The target was a glycoside hydrolase family protein from Acinetobacter, possibly a single domain of it: VKGDRPTQGYGSTFKPDGSPVKMTDPPITRATADKWLRNDVAKREVAFKDSSKGVKLSQTEYDLYLDFSYQYGVPTFAKSSMLKHLKAGQYKAACDSLLKYKYVAKRDCSIRKNGCYGVWTRQLERHAKCIGAQ

The starting binder was a nanobody, numbered sequentially along its chain: QVQLVETGGGLVQAGGSLRLSCAASGNISSFERMGWYRQAPGKQRELVAAIFGDGGITYADSVQGRFTISRDNAKNAVYLQMNSLTPEDTAVYFCNALLVSSDPSGKRYHYWGQGTQVTVSS

Backbone model:
């Protein structure tokens, strides 16, 4: 439908055929954009499950580490000290590893004047939920 | 060394209200986060509410709209106003604070109070 305007945010999203969405692509319908987003989210969750295979997580822990992976990427989670700690059964240390991820383009978001404090607040929130699950 | 002391717990009828207080021995404006956790017998501890250094707040879904966290820097205290209480709110409530050092190490310090019992009778 022509009245459906494509939503922005597809710079990091892939088409169903695996190719990246480009800013030069023609606009797509809202319905198509929603399907592509759902497919991308499902693929990221599969990758998250693969990287964390064998680790026992409570629902709270699963949700927060998956949420982290959506924001920072599953490859980042897979290489992280938090996953290393989880595989070693060190769940409190894994929680604290969340607090290492406070940078955007090498700016420290825990410093208010750097203009990205919300990134830090979100990590503090993930960490708070993580600590509570222990 | 930071000490956190909770007060205000007790027995209350369902539908009632309580206000918990957490007094800190350090300057609370320096904490990255302060918050309330609770643990009922046989259950996992859970986050109830947190207030961040920038004044941002988060609540557990189960308490949203009924509980209010606030901070008073002059009194060096954090509060939890609990309204419309139900028996499911019965738990030991713990105050928690997170300090992250400003030096390059970024050391993290977690402080816990000893907890205060909240019991909601039906």
């Amino acid at each position: 439908v022509k009245g459906d305007r494509p939503t922005q945010g597809y710079g990091s999203t892939f088409k169903p055929d695996g190719s990246p969405v480009k800013m030069t692509d023609p606009p797509i319908t809202r319905a198509t954009a929603d399907k592509w987003l759902r497919n991308d989210v499902a693929k990221r969750e599969v990758a998250f499950k693969d990287s964390s295979k064998g680790v026992k997580l409570s629902q709270t822990e699963y949700d927060l580490y998956l949420d982290f992976s959506y924001q920072y990427g599953v490859p980042t989670f897979a290489k992280s000290s938090m996953l290393k700690h989880l595989k070693a059964g060190q769940y409190k240390a894994a929680c604290d590893s969340l607090l290492k991820y406070k940078y955007v383009a090498k700016r420290d978001c825990s410093i208010r004047k750097n203009g990205c404090y919300g990134v830090w607040t979100r990590q503090l929130e993930r960490h708070a939920k993580c600590i509570g699950a222990q | 060394q930071v000490q956190l002391v909770e007060t205000g717990g007790g027995l209350v009828q369902a539908g009632g209200s309580l206000r918990l207080s957490c007094a800190a021995s350090g300057n609370i404006s320096s904490f990255e986060r302060m918050g309330w956790y609770r643990q009922a017998p046989g259950k996992q501890r859970e986050l109830v509410a947190a207030i961040f250094g920038d004044g941002g707040i988060t609540y557990a879904d189960s308490v949203q709209g009924r509980f209010t966290i606030s901070r008073d820097n002059a009194k060096n205290a954090v509060y939890l106003q609990m309204n419309s209480l139900t028996p499911e709110d019965t738990a030991v409530y713990f105050c928690n604070a997170l300090l992250v050092s400003s030096d390059p190490s970024g050391k993290r310090y977690h402080y816990w109070g000893q907890g205060t019992q909240v019991t909601v009778s039906s």

All structures and binding outcomes here were predicted by computation, not measured.

## Step 1: F52Y

Per the model, the replacement F52Y probably impaired recognition of the target severely. In the starting design, which served as the template, F52 in CDR2 rested against the target's helical residues T121, L124 and E125. Tyrosine added only a hydroxyl, but the variant could not be placed reliably, so the contacts offered no explanation.

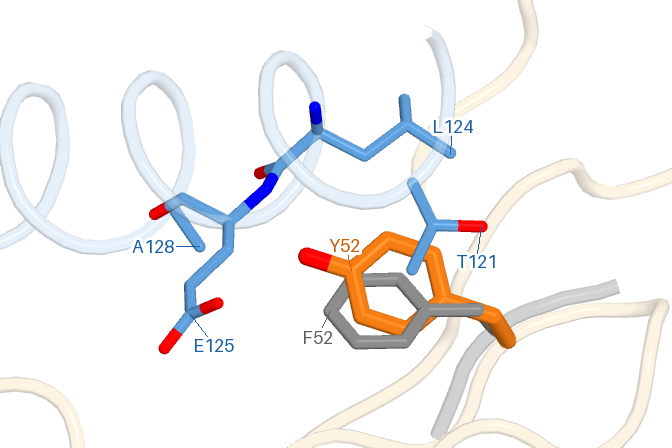
F52Y laid onto the template's pose near target T121, L124, E125 and A128, with the old side chain gray, the new one orange and target residues blue. Only one of the repeated predictions is pictured each time, with dashes for its possible hydrogen bonds; only those that persist from model to model count as bonds in the text.

## Step 2: F52Y and G56K

Introducing F52Y with G56K lowered predicted binding sharply. G56, also in CDR2, had made no consistent contact with the target, and lysine added a long, positively charged side chain. The pose was again uncertain, and since F52Y had fared badly alone, the step said little about lysine.

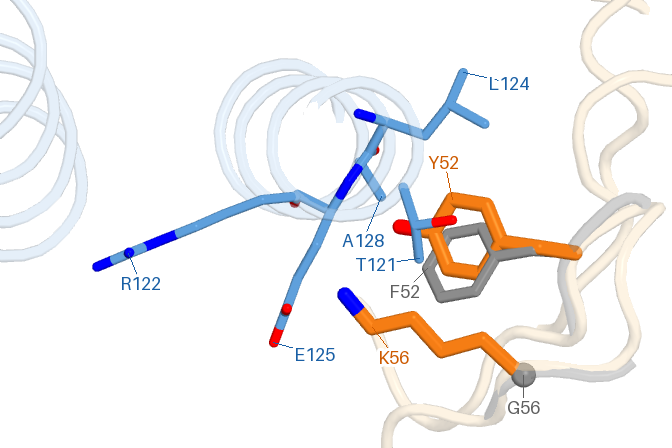
F52Y and G56K laid onto the template's pose, with target T121, R122, L124, E125 and A128.

## Step 3: R108S

R108S was tried, and modelled binding dropped steeply. R108 in CDR3 had lain against the target's D96 and L99. No dependable pose emerged, but serine may have been too short to cover that surface.

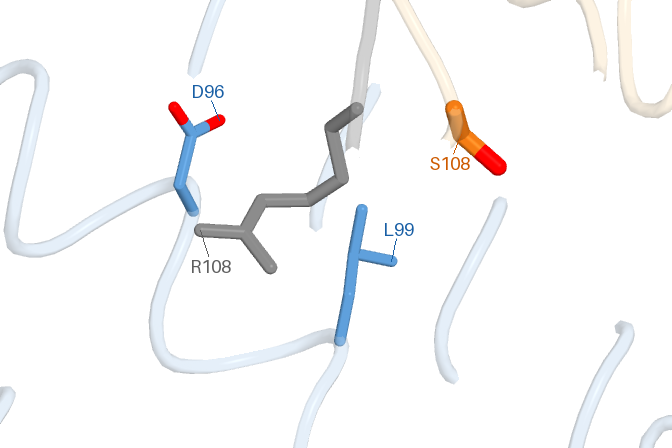
R108S laid onto the template's pose, with target D96 and L99.

## Step 4: E32P and R33S

With E32P and R33S in CDR1, the nanobody was predicted to bind much more loosely than the template. E32 had hydrogen-bonded to the target's W120 and touched both W120 and L124. R33 had hydrogen-bonded to target H127 and the L124 backbone while contacting A128. Proline restricts the backbone and serine has little reach, so either could have mattered, but the variant's position remained unresolved.

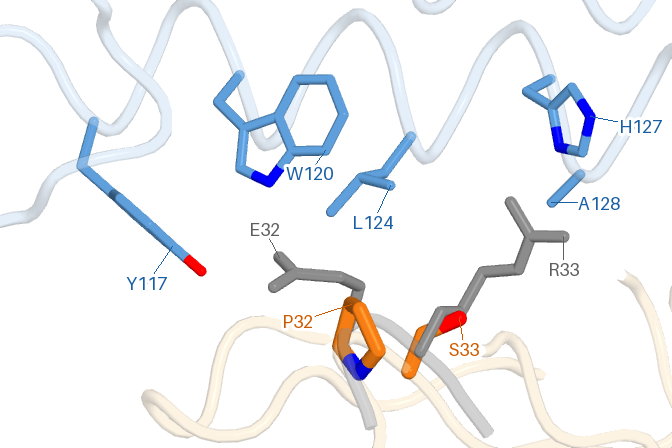
E32P and R33S laid onto the template's pose, with target Y117, W120, L124, H127 and A128.

## Step 5: F52M and V100I

The model suggested that F52M with V100I left affinity far lower than before. Methionine exchanged the flat ring facing target T121, L124 and E125 for a flexible chain. Isoleucine enlarged a CDR3 residue that had no regular target contact. Without a trustworthy pose, their effects could not be separated.

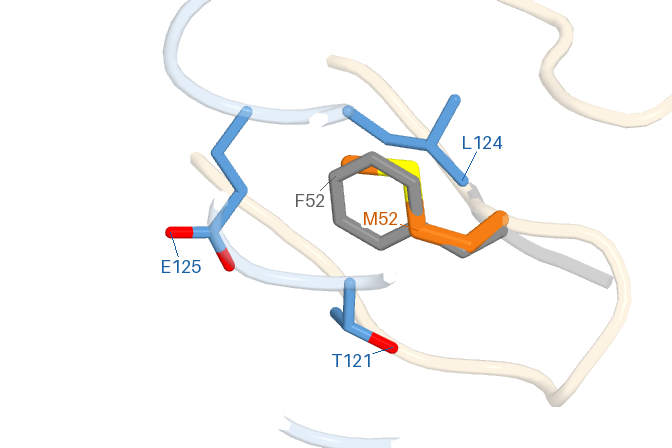
F52M beside target T121, L124 and E125.

## Step 6: R33K and F52Y

Per the model, R33K with F52Y probably weakened recognition greatly. Lysine kept the charge of R33 but lacked the guanidinium group, which may have helped it bond to target H127 and the L124 backbone. This variant had no reliable placement either, and F52Y alone could have accounted for the loss.

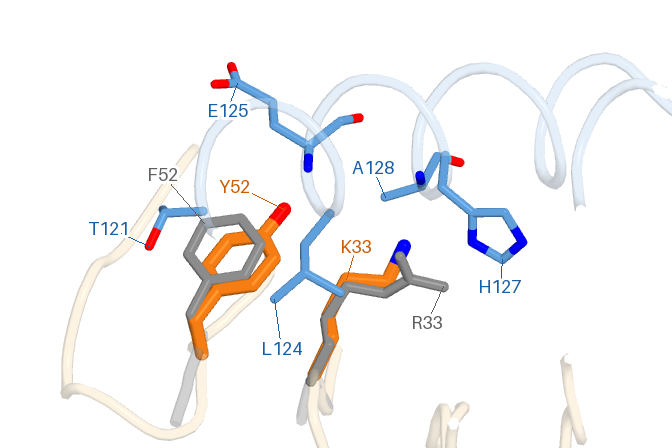
R33K and F52Y laid onto the template's pose, with target T121, L124, E125, H127 and A128.

## Step 7: E32A and R108I

Introducing E32A with R108I raised predicted binding greatly, and this variant became the template. A32 gave up the glutamate's hydrogen bond and contact with target W120 but still touched L124, while the binder's V100 now met W120. I108 covered target D96 and L99, as arginine had.

Removing a charged side chain may have let valine settle against the tryptophan, and isoleucine plausibly made a good nonpolar partner for L99. Neither replacement was tested alone, so the gain belonged to the pair.

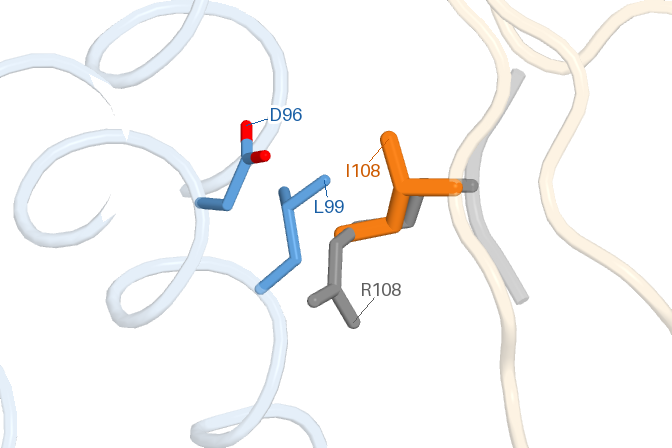
R108I beside target D96 and L99.

## Step 8: T58V and V100L

T58V and V100L were tried together, and binding fell, per the model. In CDR2, V58 still touched the target's E125 but lacked the hydroxyl through which threonine had bonded to it. L100 stayed against target W120, while the binder's A32 lost contact with L124. The missing hydrogen bond or a shift around the larger leucine could have been responsible.

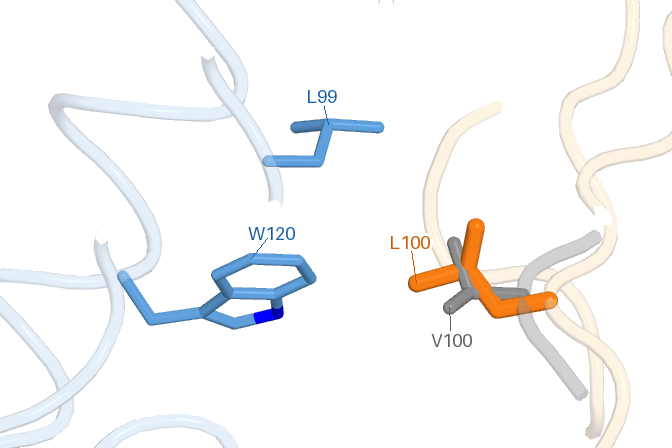
V100L beside target L99 and W120.

## Step 9: F52T and H110W

The variant carrying F52T and H110W was predicted to be a far looser binder than the template. T52 retained target L124 but no longer reached T121 or E125. In CDR3, W110 touched target H127 and I131 but lost the histidine's hydrogen bond to D96. The bonds from binder R45 to the I131 backbone and from binder T58 to E125 also disappeared, suggesting a wider disturbance of the fit.

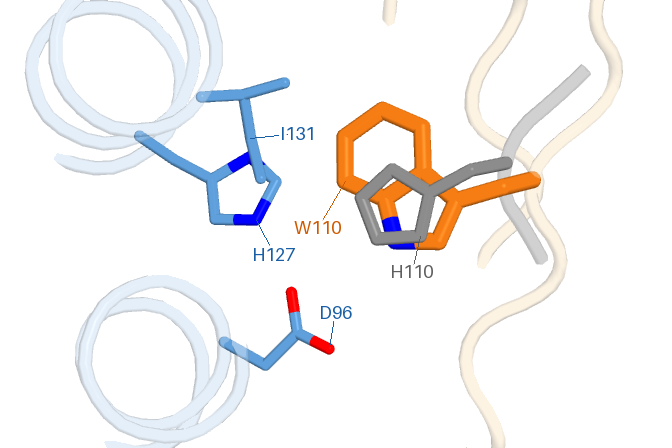
H110W beside target D96, H127 and I131.

## Step 10: D54M and T58R

The model suggested that D54M with T58R left affinity lower than before. M54 in CDR2 contacted the target's R112 and Y117, as aspartate had, but removed a negative charge near that arginine. R58 still touched target E125, yet lost the hydrogen bond and brought a positive charge close to K129. Both replacements plausibly worsened the charge match.

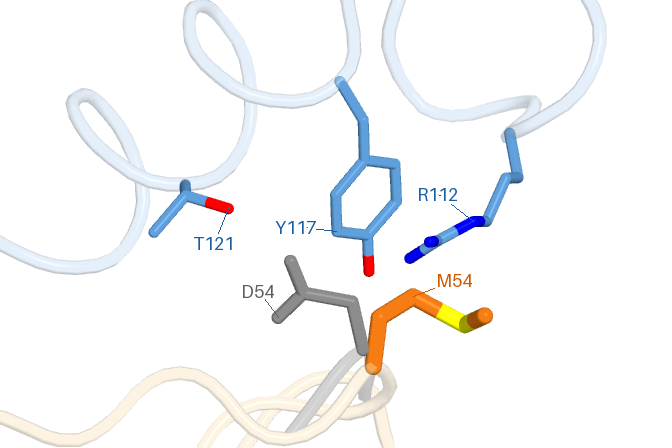
D54M beside target R112, Y117 and T121.

## Step 11: F52Q and V100S

Per the model, F52Q with V100S probably impaired recognition badly. Q52 hydrogen-bonded to target T121 and kept L124 but lost E125, and S100 no longer held against W120. The binder's L98 gained contact with target L99. However, binder A32 left L124, and binder R45 and T58 lost their hydrogen bonds. The new contacts apparently could not make up for turning two nonpolar side chains polar.

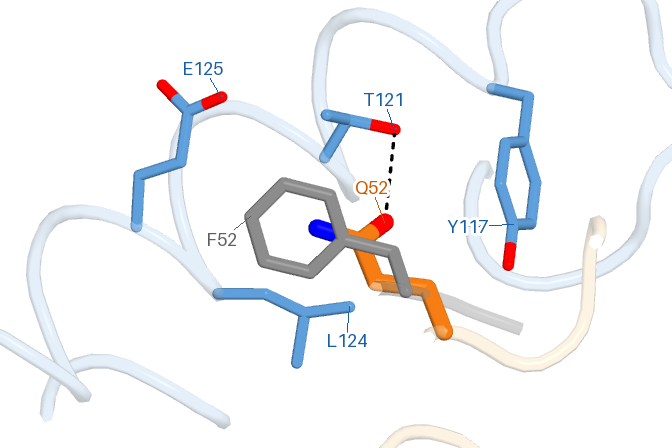
F52Q beside target Y117, T121, L124 and E125.

## Step 12: F52L and V100F

Introducing F52L with V100F lowered expected binding drastically. Both positions stayed hydrophobic, but the ring over target T121, L124 and E125 was removed and a bulky ring replaced the valine beside W120. Shape may have mattered as well as hydrophobicity, although the pose was too uncertain to show this.

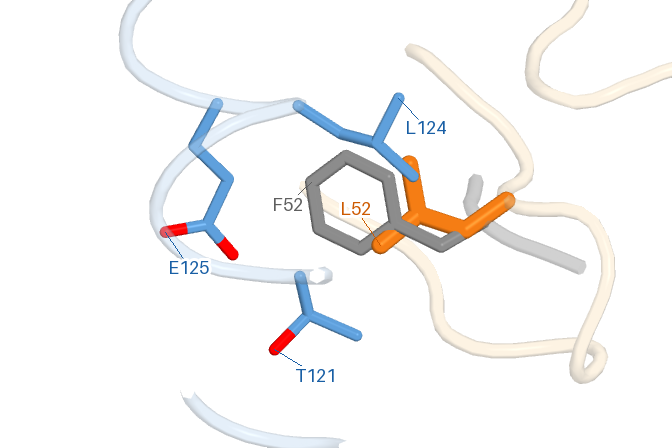
F52L beside target T121, L124 and E125.

## Step 13: F52Y

F52Y was tried again, now alongside A32 and I108, and modelled binding rose, making this the new template. Y52 kept the ring's contacts with target T121, L124 and E125, and the binder's nearby D54 gained a hydrogen bond to T121. The tyrosine made no hydrogen bond to the target itself, so its benefit may have been indirect. The contrast with step 1 showed that a replacement's predicted effect could depend on the rest of the binder.

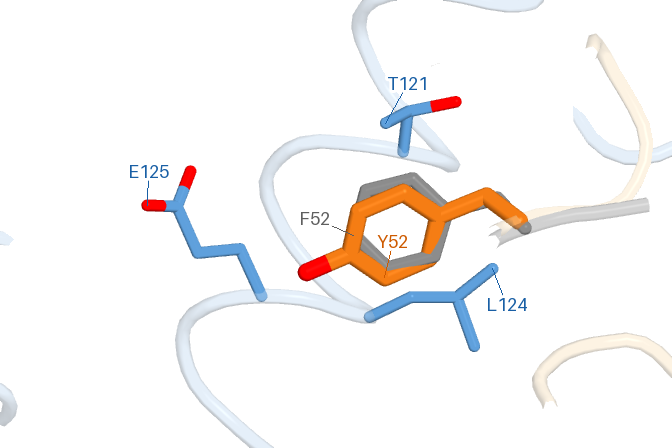
F52Y beside target T121, L124 and E125.

## Step 14: R33W and D54I

With R33W and D54I, the nanobody was computed to bind far more loosely than the template. W33 lay against target L124 and A128 but lost all contact with H127 and the bond to the L124 backbone. I54 touched target R112 and Y117 but could not hydrogen-bond to T121, and the bond from the binder's G53 backbone to R112 also vanished. Nonpolar bulk seemed a poor exchange for these polar links.

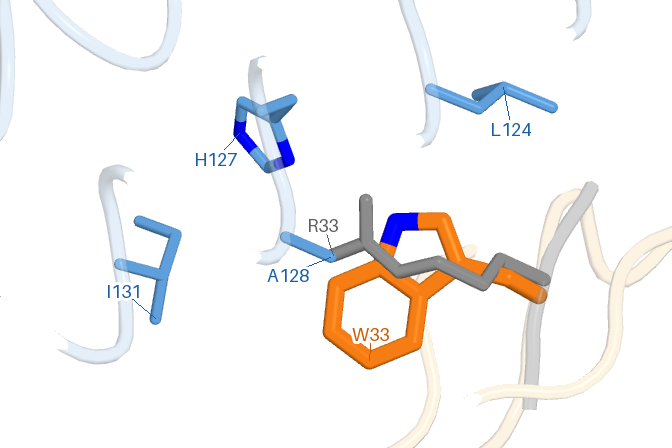
R33W beside target L124, H127, A128 and I131.

## Step 15: Y52R and G53V

The model suggested that Y52R with G53V left affinity much lower. R52 touched target T121 and L124 but lost E125, despite their opposite charges. V53 only grazed target Y117 and lacked the glycine's backbone bond to R112. Binder A32 left L124, and binder R45 and D54 lost their hydrogen bonds. Losing the ring, or the conformational freedom of glycine, may have displaced CDR2.

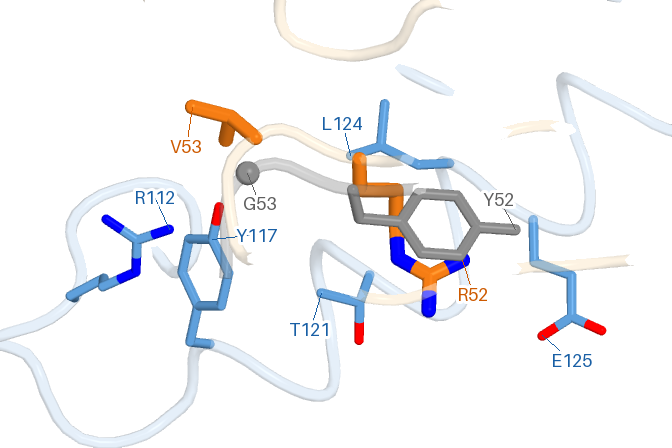
Y52R and G53V beside target R112, Y117, T121, L124 and E125.

## Step 16: Y52D and I108L

Per the model, Y52D with I108L probably impaired recognition greatly. L108 preserved contact with target D96 and L99, whereas D52 retained only L124. The binder's D54 gained a salt bridge to target R112 but lost its bond to T121, while binder G53 lost its bond to R112 and A32 left L124. A short acid replacing a ring near the target's acidic E125 was the likelier cause, though this step did not isolate it.

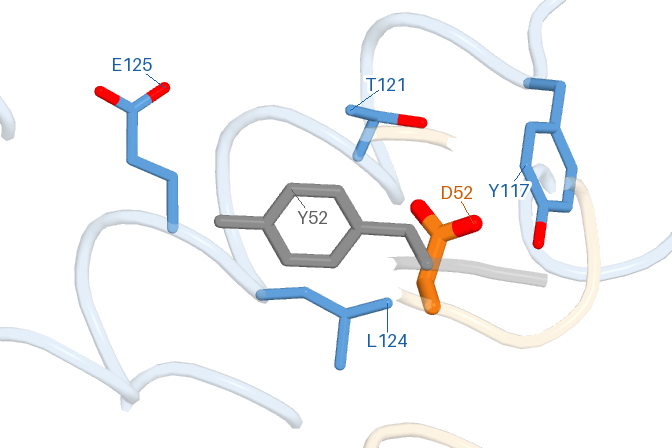
Y52D beside target Y117, T121, L124 and E125.

## Step 17: R33Y and G56K

Introducing R33Y with G56K raised predicted binding, and the pair was carried into the template. Y33 lost the arginine's bond to the target's L124 backbone, but spread across L124, H127 and A128 and kept a hydrogen bond to H127, which tryptophan had not. K56 reached target T121, which binder D54 now also leaned against, while binder T58 no longer rested on E125. Either the tyrosine's combination of ring and hydroxyl or the fuller coverage of T121 could have driven the gain.

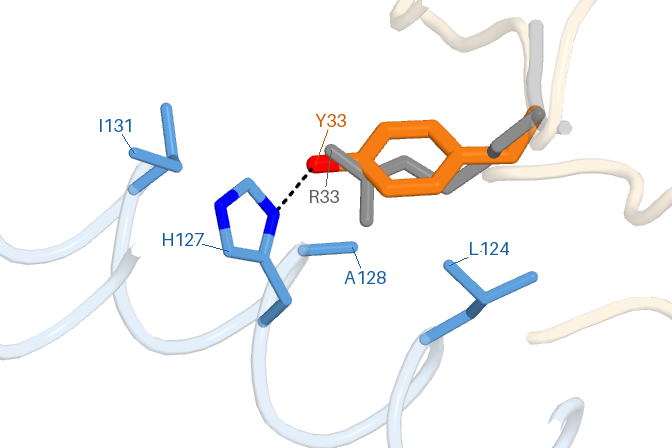
R33Y beside target L124, H127, A128 and I131.

## Step 18: I108L

I108L was tried alone, and modelled binding held about steady, so the template kept I108. Leucine met target D96 and L99 just as isoleucine did, suggesting that either branched hydrophobic side chain suited the site. This also supported Y52D as the main liability in step 16.

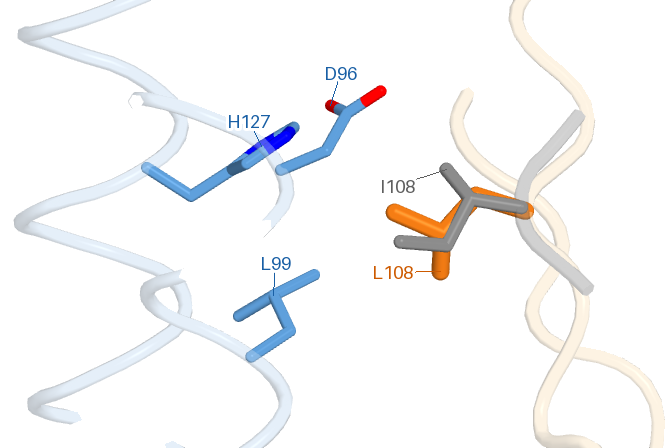
I108L beside target D96, L99 and H127.

## What the predictions favored

The best design came from step 17 and carried E32A, R33Y, F52Y, G56K and R108I. It had a confidently modelled interface and was predicted to bind far better than the starting nanobody.

Its sequence was: QVQLVETGGGLVQAGGSLRLSCAASGNISSFAYMGWYRQAPGKQRELVAAIYGDGKITYADSVQGRFTISRDNAKNAVYLQMNSLTPEDTAVYFCNALLVSSDPSGKIYHYWGQGTQVTVSS

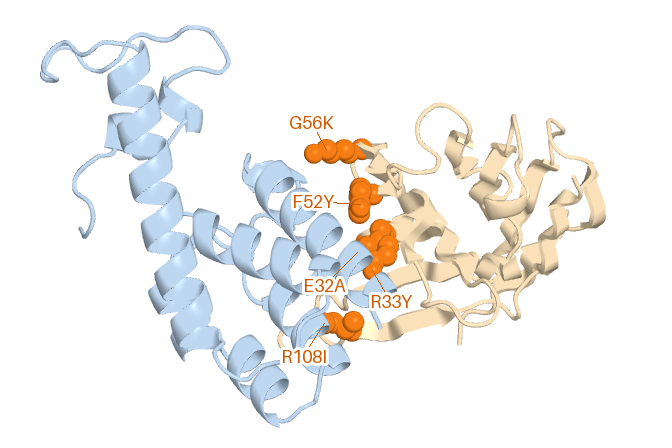
The whole final complex, with the target pale blue, the binder pale orange and side chains that differ from the start as orange spheres.

The predictions favored aromatic rings against the target's helix from T121 to A128. Binder position 52 did best with tyrosine once A32 and I108 were present, and every variant without a ring there fared far worse. At position 33, the best design used a tyrosine that both covered the helix and hydrogen-bonded to target H127.

Beside the target's W120, L124 and L99, compact nonpolar residues were favored: alanine at binder position 32, valine at 100, and isoleucine or leucine at 108. Polar links came from the binder's G53 backbone to target R112, D54 to T121, and H110 to D96, with binder K56 also covering T121. The binder's framework residues Y37, R45, L47 and W112 held the target's A128 to G132 region and were never varied.

The predictions disfavored serine at binder position 108 and, with less certainty because the replacements came in pairs, larger or polar residues at 100, hydrophobic residues at 53 or 54, tryptophan at 33 or 110, and valine or arginine at 58, the latter bringing positive charge near the target's K129.